# Antibody variants against a DUF5640 domain-containing protein

The target is a bacterial DUF5640 domain-containing protein: MKKTLLISMLIAMMSITLTSCDPDDDYYYYDAPFLGSWMSDDHSSSFTFYANGTGVYTDFYTNSSTSITWEADDYNLWIYPNDGWGDTWSYQWDVYGNTLELFDLDYGGYIYYYAY

The starting antibody Fv, numbered sequentially along each chain (H: marks heavy, L: light, and target residues have no prefix): VH: EVQLVESGGGLVQPGGSLRLSCAASGFPFKHYSMNWVRQAPGKGLEWVGEIWIKPQSYTTHYAESVKGRFTISRDDSKNSLYLQMNSLKTEDTAVYYCARLPERSKLKTDHKAKPEPWGQGTTVTVSS VL: DIVMTQTPLSLSVTPGQPASISCKSSQSLVDSDGYTYLNWVLQKPGQSPQRLIYEASNRVSGVPDRFSGSGSGTDFTLKISRVEAEDVGVYYCMQRYSGGTFGQGTKLEIK

Folding the sequences together gives this model.
């Protein structure tokens, strides 16, 4: 089940006259189904997603970890590695059973991670 | 259907100013860093600068040839990228492209990257 | 800024023959994780640029397999195993390790 949560700093929006989307409308923070730690099916990498919009990506071939930040809506997950660049890793996500399924929006193809 | 369309080019005198726009469609613009690249007549491509995304404070970087004279900005609500060019010189004459240049992406798939979008360019001529 | 130097600046090739383009950077384009931030870009006559190769050796979707990239650190090579008429244009290496920088370009022409 996907859930869109907007953490709005402004309650006063009564959108009968709504005309455009706010870029910050639909964030997951506290209840995103992909929170937690995930190992790739070939055991080459892992993600950990924290409720505060931060996380860690680990590459086991290079034994390196990169802190990340992320944003998500019901369908999309954007990951911003904290590597000194303006990079965005863009996915569509789904969570079912112990599986996190990521479809890479920039390169195509599915990547599967499993809860651990 | 992914498109980038530049506008605002024209003829301007040295010392003048010009503002270029780039309209984006067909992708979630606010989540991607954007770039300006130019090409002087008969010359190669020259990176002008970049602007990052809101989570990275819209950080900008510029080539030394334009630093202090050009300003890159974006309006994510309008899916638009801008280049403000001040104190223009004849050597700024070029076709200006907006582009989504490659990310430093760490792929975990055997699939190949999709082509990134480039605009068609808008011509700036700086001449007396 | 990182300087990118291409050789040769011009190539004239008989169709069906190979072509090779060298690119050297003023500093390493490899990060601590082993990723190489070197791209190859083609600008065909009258067209906007398009990327061919990313991370030194990976072809962008739709790029024919006669294109291959290689190299590491500061020295990179683009090869075309059999040049075709549609391959004419100007080839640039481009670094994305820090900001962006293009090489001078290599113009490929058919004899």
């Amino acid at each position: 089940m996907k859930k869109t949560l907007l953490i709005s700093m402004l309650i006063a929006m009564m959108s009968i006259t709504l005309t455009s989307c706010d870029p910050d409308d639909d964030y997951y923070y506290y209840d995103a189904p992909f929170l937690g730690s995930w190992m790739s099916d070939d055991h080459s990498s892992s993600f950990t997603f924290y409720a505060n919009g931060t996380g860690v990506y680990t590459d086991f071939y290079t034994n390196s970890s990169t802190s990340i930040t992320w944003e998500a809506d019901d369908y999309n997950l954007w990951i911003y590695p904290n590597d000194g660049w303006g990079d965005t890793w863009s996915y569509q996500w789904d969570v079912y059973g112990n599986t996190l399924e990521l479809f890479d929006l920039d390169y195509g193809g599915y990547i599967y991670y499993y809860a651990y | 259907e992914v498109q980038l369309v530049e506008s605002g080019g024209g003829l301007v005198q040295p010392g003048g100013s010009l503002r270029l726009s780039c309209a984006a469609s067909g992708f979630p613009f606010k989540h991607y860093s954007m770039n300006w690249v130019r090409q002087a007549p008969g010359k190669g491509l020259e990176w002008v600068g970049e602007i990052w995304i809101k989570p990275q404070s819209y950080t900008t970087h510029y080539a030394e040839s334009v630093k202090g004279r050009f300003t890159i900005s974006r309006d994510d609500s309008k899916n638009s990228l801008y280049l403000q060019m001040n104190s223009l010189k004849t050597e700024d004459t070029a076709v200006y492209y907006c582009a989504r240049l490659p990310e430093r992406s760490k792929l975990k798939t055997d699939h190949k990257a999709k082509p990134e979008p480039w605009g068609q360019g808008t011509t700036v001529t700086v001449s007396s | 800024d990182i300087v990118m130097t291409q050789t040769p600046l011009s190539l004239s090739v008989t169709p069906g023959q190979p072509a090779s383009i060298s690119c050297k950077s003023s500093q390493s384009l490899v990060d601590s994780d082993g990723y190489t931030y070197l791209n190859w870009v083609l600008q065909k006559p009258g067209q906007s640029p398009q990327r061919l190769i990313y991370e030194a050796s990976n072809r962008v979707s739709g790029v024919p397999d006669r294109f291959s990239g290689s190299g590491s650190g500061t020295d990179f090579t683009l090869k075309i195993s059999r040049v075709e008429a549609e391959d004419v244009g100007v080839y640039y290496c481009m670094q994305r390790y820090s900001g962006g920088t293009f090489g001078q370009g290599t113009k490929l022409e058919i004899k």

Every structure and every effect on binding described here comes from computation, not from experiment.

## Around target residues D106 and Y107

Is H:R100Q+L:G99A favourable or unfavourable for binding? Neither; it is predicted to be neutral. H:R100, in CDR-H3, forms a salt bridge with D106 that the uncharged glutamine cannot keep, while the new alanine in CDR-L3 only grazes W85. Elsewhere H:K54 loses its salt bridge with D24, and H:Y32 gains packing against T88. The contacts do not explain why the losses cost so little. The starting design remains the parent sequence, on which the next trial builds.

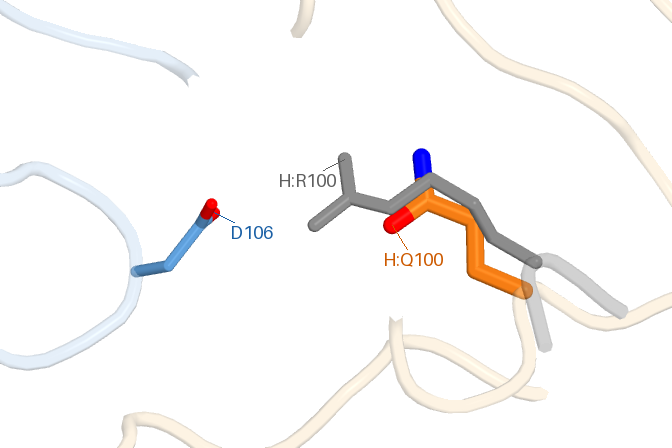
H:R100Q is shown near D106, with the old side chain gray, the new one orange and target residues blue. Each close-up shows one of several predicted models, with close polar atoms joined by dashes; only those that persist from model to model count as bonds in the text.

Does the L:Y54Q variant bind the target more tightly than the parent sequence? No, predicted binding is essentially unchanged. This framework tyrosine rests against Y107, and glutamine hydrogen-bonds to the same residue instead. The polar contact may roughly compensate for the lost ring packing. The change is not kept.

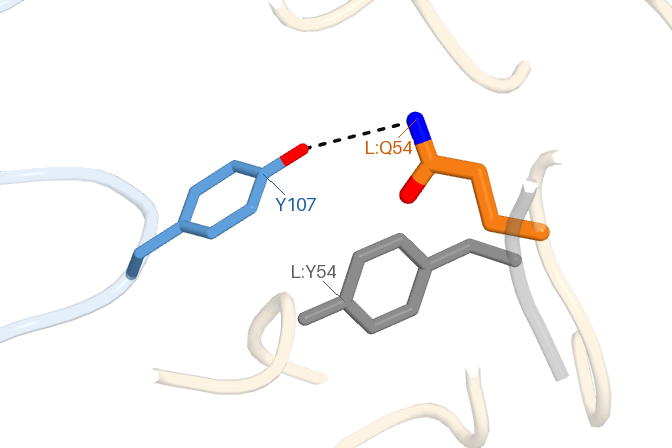
L:Y54Q is shown beside target residue Y107.

## The second and third heavy-chain loops

What does H:P55H+H:H111W do to affinity? It lowers predicted affinity sharply. In the parent sequence, H:P55 of CDR-H2 sits against Y80, and H:H111 of CDR-H3 lies over G108 and G109. The variant cannot be placed reliably on the target, so its contacts are unknown. Either losing proline's rigidity or adding tryptophan's bulk could be responsible.

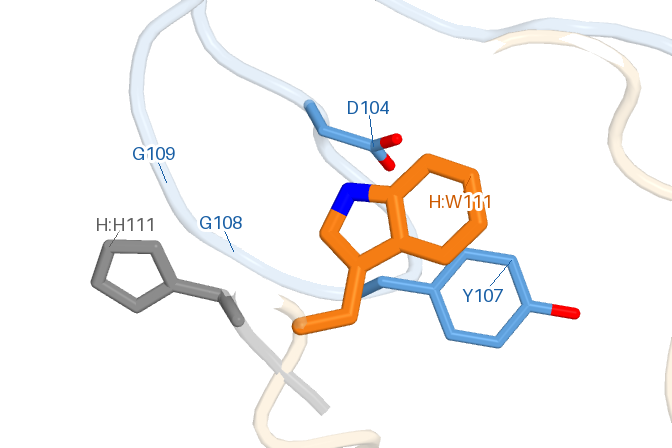
H:H111W is shown with D104, Y107, G108 and G109.

Is binding tighter, looser or the same with H:L107A+H:H111G? Much tighter, by prediction. H:L107 has no lasting contact with the target, whereas the smaller alanine settles against Y107. Glycine gives up the histidine's packing and only brushes Y107 and G108. Nearby, H:T109 now lies against G109 and I111, and H:K112 forms a backbone-to-backbone hydrogen bond with Y107, although some contacts outside CDR-H3 disappear. Smaller residues probably let the loop fit more closely, but neither change can be credited alone. Both enter the parent sequence.

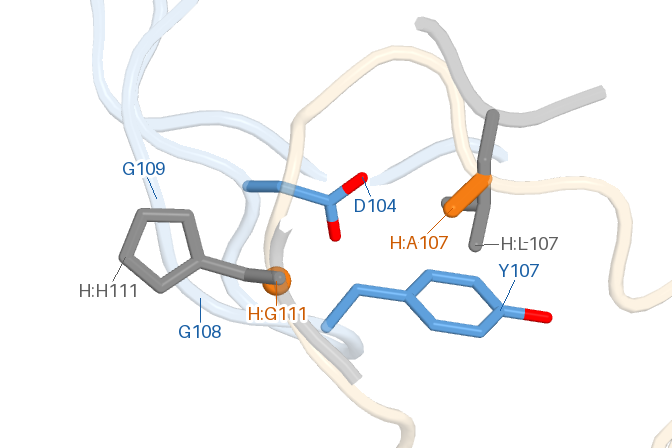
H:L107A+H:H111G is shown with D104, Y107, G108 and G109.

Does H:W52H favour or disfavour binding? Neither; it looks neutral in the model. The CDR-H2 tryptophan spans G84, W85 and G86, and histidine still covers W85 and G86. A smaller aromatic ring seems sufficient for this glycine-rich target loop. The parent sequence keeps tryptophan.

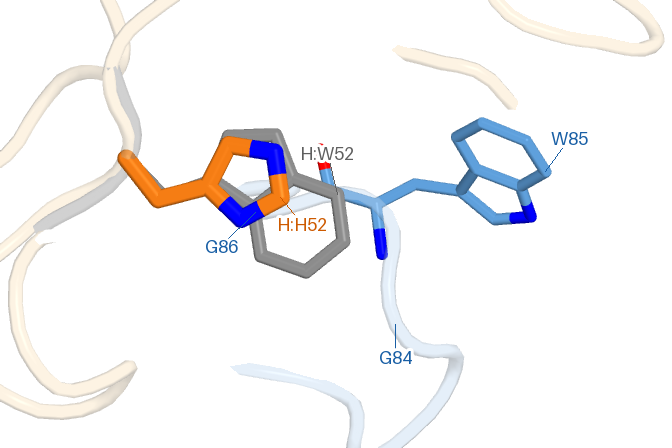
H:W52H is shown against G84, W85 and G86.

Does H:G111E make the antibody bind more tightly? No; binding is predicted to be weaker. Glutamate packs against G108 and G109, where glycine made only light contact nearby, but the backbone hydrogen bond between H:K112 and Y107 is lost. Glycine may permit a loop shape that is worth more than side-chain contact here, and it stays.

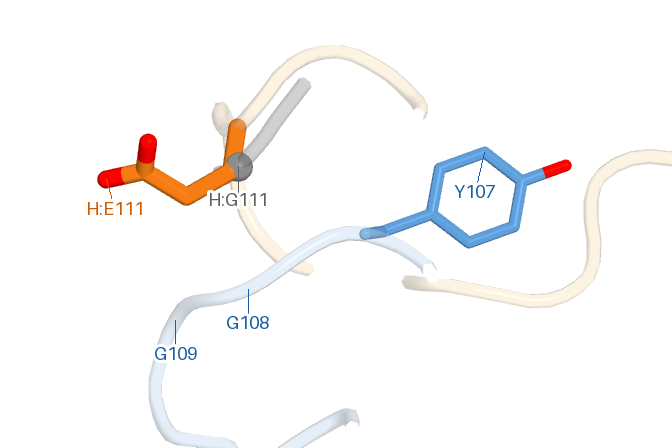
H:G111E is shown with Y107, G108 and G109.

How does H:Q56N affect affinity? It lowers the computed affinity. This CDR-H2 glutamine lies against G86, which asparagine scarcely reaches. Both carry an amide, but asparagine is shorter by a methylene group, so reach is the likely difference. Glutamine is retained.

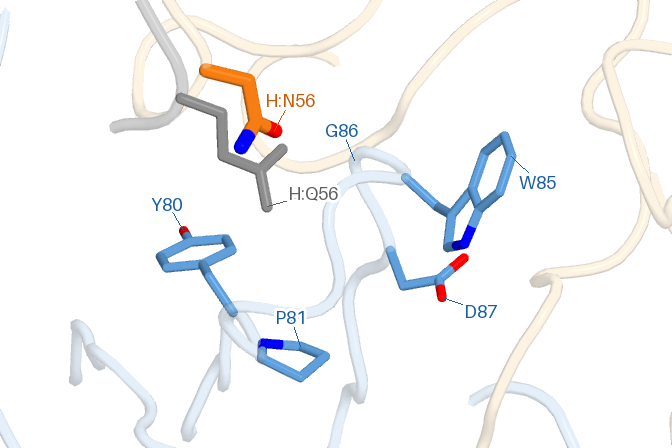
H:Q56N is shown among Y80, P81, W85, G86 and D87.

## The target surface from Y80 to G109

What is the verdict on H:S33D: tighter, looser or the same? Far looser, according to the prediction. The CDR-H1 serine hydrogen-bonds to the backbone of G86, and the aspartate variant has no dependable bound structure. Aspartate is larger and cannot donate a hydrogen bond as serine does. Its charge may also be unwelcome near D87. Serine stays.

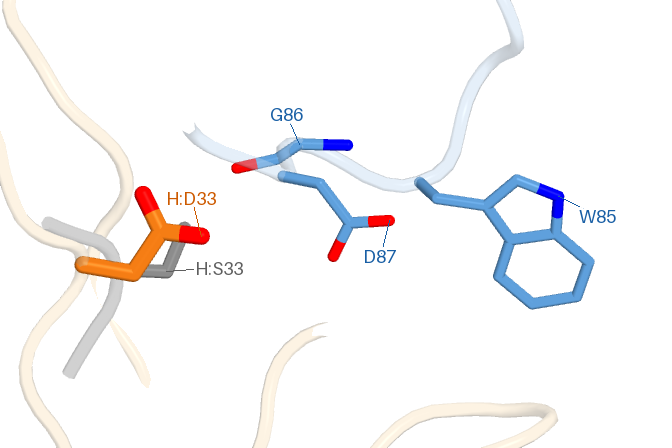
H:S33D is shown with W85, G86 and D87.

Is H:K106G favourable or unfavourable for binding? Favourable, in the model. The CDR-H3 lysine only skims Y107, and glycine makes similarly faint contact with Y57, W89 and Y91. The clearer gains lie elsewhere: the backbone of H:A107 hydrogen-bonds to Y91, and H:Y32 packs against D106. Removing the long side chain plausibly lets the neighbouring backbone approach the target. The change joins the parent sequence.

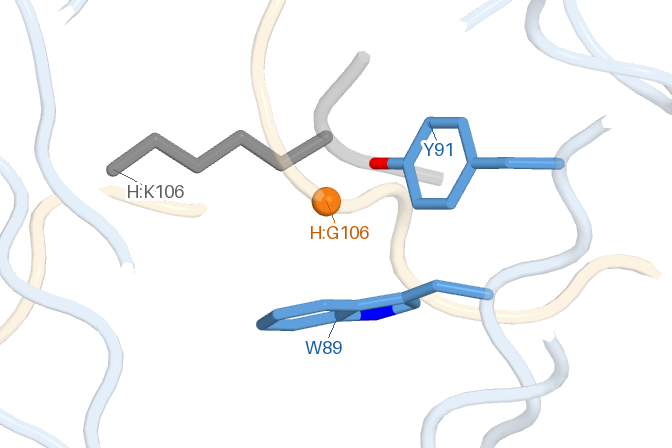
H:K106G is shown near W89 and Y91, with the old binder laid onto the new pose.

Does H:S33T+H:G111L bind more tightly than the parent sequence? No; predicted binding is much weaker. Threonine preserves the hydrogen bond to the G86 backbone. Leucine grazes only Y107, where glycine also brushed G108 and G109. Contacts shift along CDR-H3: H:S105 leaves Y107 for D83 and D87, and the hydrogen bonds from H:A107 to Y91 and from H:T109 to G108 vanish. This suggests that leucine displaces the loop, though the trial does not separate the changes. Neither is kept.

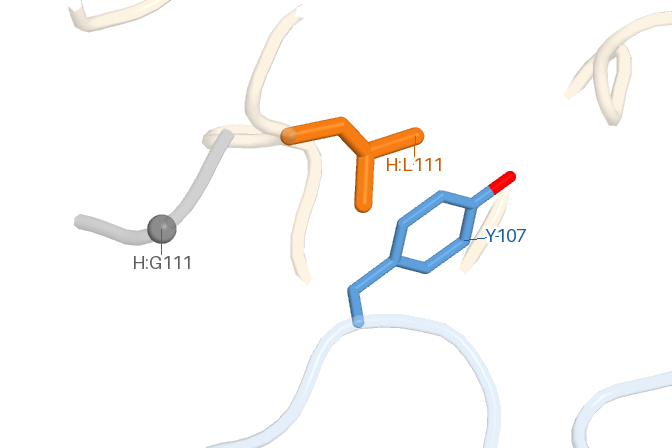
H:G111L is shown beside Y107, with the old binder laid onto the new pose.

What does H:K54N+H:G111D do to affinity? It greatly lowers the expected affinity. H:K54 of CDR-H2 has no stable target partner in the parent sequence, and H:G111 lies lightly along Y107 to G109. No trustworthy placement emerges for the variant. A penalty for aspartate would agree with the earlier glutamate result, but losing the lysine's positive charge against an acidic target could also matter. The pair is dropped.

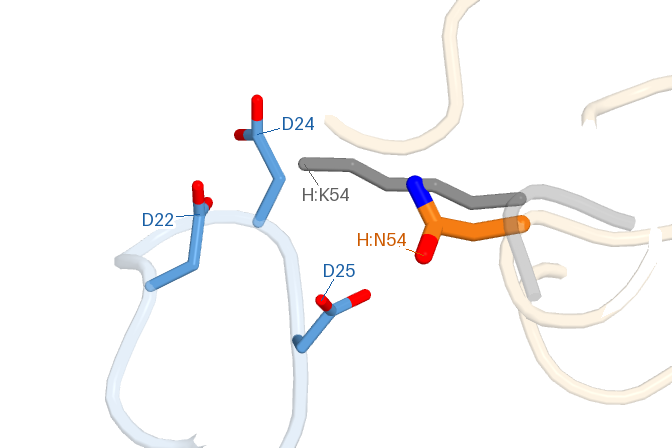
H:K54N is shown near D22, D24 and D25, with the variant laid onto the earlier design's pose.

Does H:I53V leave binding tighter, looser or the same? Tighter, as modelled. Both residues pack against Y80 from CDR-H2, but with valine present, H:Q56 also meets Y80 and hydrogen-bonds to the backbone of P81. Trimming the side chain by a carbon appears to give the glutamine room while preserving the hydrophobic contact. Valine is carried forward.

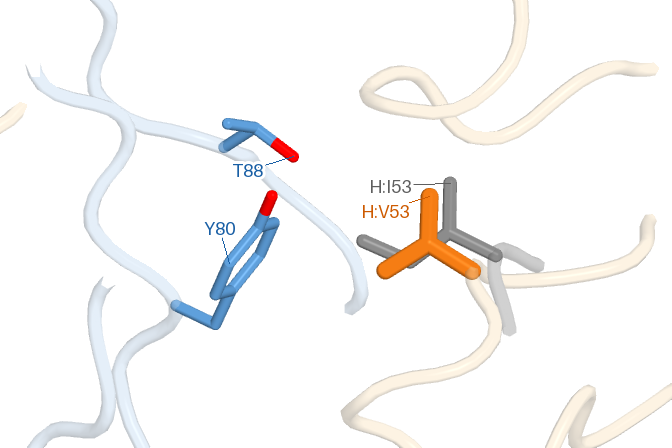
H:I53V is shown with Y80 and T88.

Is L:Y97R favourable or unfavourable? Neither; its predicted effect on binding is neutral. The CDR-L3 tyrosine hydrogen-bonds to W85 through its backbone, whereas arginine makes only glancing contact there. Tolerance of such a different residue suggests that this position contributes little. The parent sequence is unchanged.

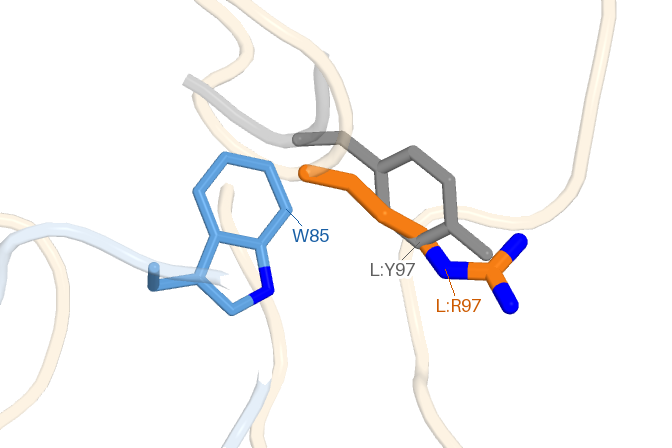
L:Y97R is shown next to W85.

## CDR-H3 and the surrounding loops

Does the H:T109P variant hold the target more tightly? No; computed binding is far weaker. Threonine hydrogen-bonds to the G108 backbone and packs against G109 and I111. Proline instead meets F47, Y57 and W89, while H:A107 loses Y57, L:Y54 loses Y107 and H:K54 loses a salt bridge with D22. Proline lacks a hydroxyl and constrains the backbone, so it probably redirects the loop at a cost the new packing cannot repay. Threonine stays.

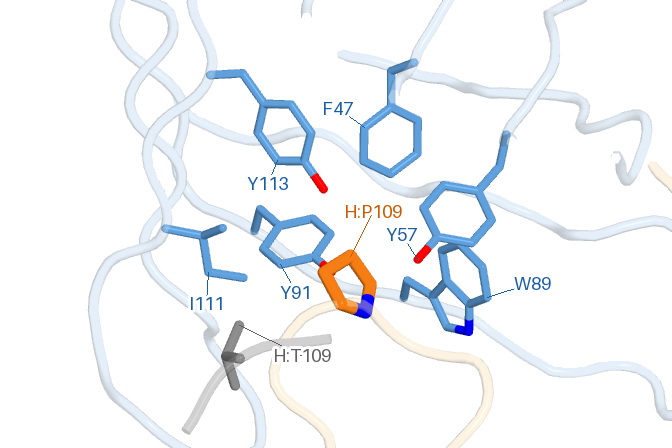
H:T109P is shown with F47, Y57, W89, Y91, I111 and Y113, with the old binder laid onto the new pose.

What happens to affinity with H:P102R+L:Y37L? It is predicted to stay about the same. The CDR-H3 proline hardly contacts D87 and Y107, while arginine forms a salt bridge with D106 and a hydrogen bond to the T88 backbone. In CDR-L1, leucine packs against W85 as tyrosine did. The added contacts bring no clear benefit, perhaps because burying charge or losing proline's rigidity offsets them. Neither change is adopted.

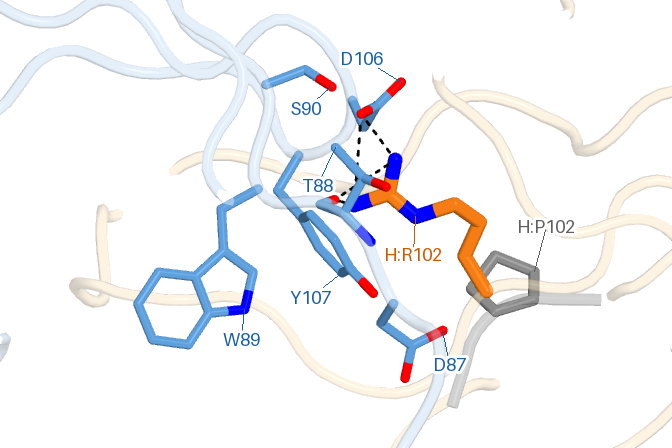
H:P102R is shown among D87, T88, W89, S90, D106 and Y107.

Is binding tighter, looser or the same with H:P28G+H:T109Y? Much looser, in the prediction. Glycine removes the CDR-H1 proline's packing against W78. Tyrosine keeps contact with G109 and I111 and adds Y107, but loses threonine's hydrogen bond to G108. Hydrogen bonds from H:H31 to Y27 and from H:Y32 to D106 also disappear. Either loop could account for the decline, and the parent sequence stands.

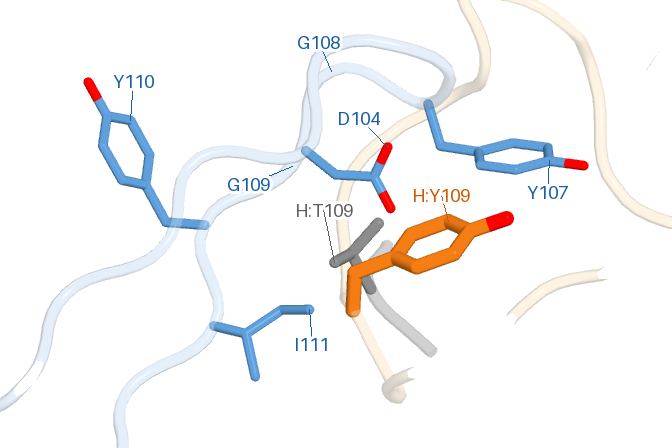
H:T109Y is shown with D104 and the stretch from Y107 to I111.

Is H:K30Y+H:W52T favourable or unfavourable for binding? Strongly unfavourable, by prediction. H:K30 of CDR-H1 forms a salt bridge with D25 and both packs against and hydrogen-bonds to Y27, while H:W52 covers G84 to G86. The variant's position on the target is too uncertain to assign contacts. It lacks both the lysine's charge and the aromatic character that histidine preserved at H:52, and either loss may matter. The pair is not kept.

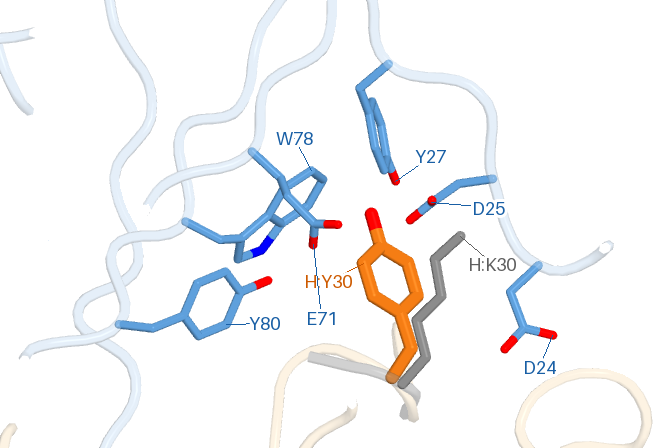
H:K30Y is shown with D24, D25, Y27, E71, W78 and Y80, with the variant laid onto the earlier design's pose.

## The interface as a whole

The best design of the series carries H:I53V+H:K106G+H:L107A+H:H111G and is predicted to bind far more tightly than the starting antibody.

Its sequence is: VH: EVQLVESGGGLVQPGGSLRLSCAASGFPFKHYSMNWVRQAPGKGLEWVGEIWVKPQSYTTHYAESVKGRFTISRDDSKNSLYLQMNSLKTEDTAVYYCARLPERSGAKTDGKAKPEPWGQGTTVTVSS VL: DIVMTQTPLSLSVTPGQPASISCKSSQSLVDSDGYTYLNWVLQKPGQSPQRLIYEASNRVSGVPDRFSGSGSGTDFTLKISRVEAEDVGVYYCMQRYSGGTFGQGTKLEIK

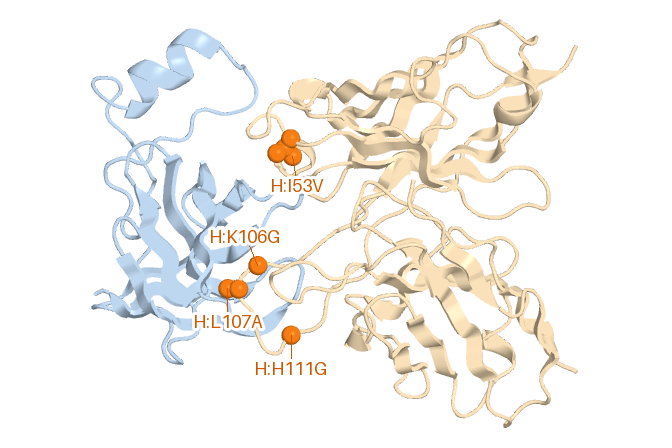
The whole final complex is shown with the target pale blue, the binder pale orange and the side chains that differ from the start as orange spheres.

The predictions favour an interface carried mainly by the heavy chain, with a CDR-H3 that can lie close to the target. Small residues at H:106, H:107 and H:111 accompany backbone hydrogen bonds from H:A107 to Y91 and from H:K112 to Y107. Single changes support glycine at H:106 and H:111, while alanine at H:107 is tested only in a pair. H:109 is best served, among the residues tried, by threonine, which combines a hydrogen bond to G108 with packing against G109 and I111.

Along Y80 to G86, the predictions favour a small hydroxyl side chain at H:33, an aromatic ring at H:52, valine at H:53 and the reach of glutamine at H:56. CDR-H1 adds H:P28 against W78, H:K30 paired with D25, and hydrogen bonds from H:H31 and H:Y32, though their individual worth is untested. The light-chain positions tried around W85 and Y107 appear more tolerant.

The modelled results argue against aspartate at H:33, asparagine at H:56, proline at H:109 and glutamate at H:111. Paired changes also cast doubt on tyrosine at H:109 and on every other replacement tried for glycine at H:111. Extra contacts alone do not ensure better predicted binding: each improvement here comes with smaller side chains, which seem to let nearby residues fit the target better.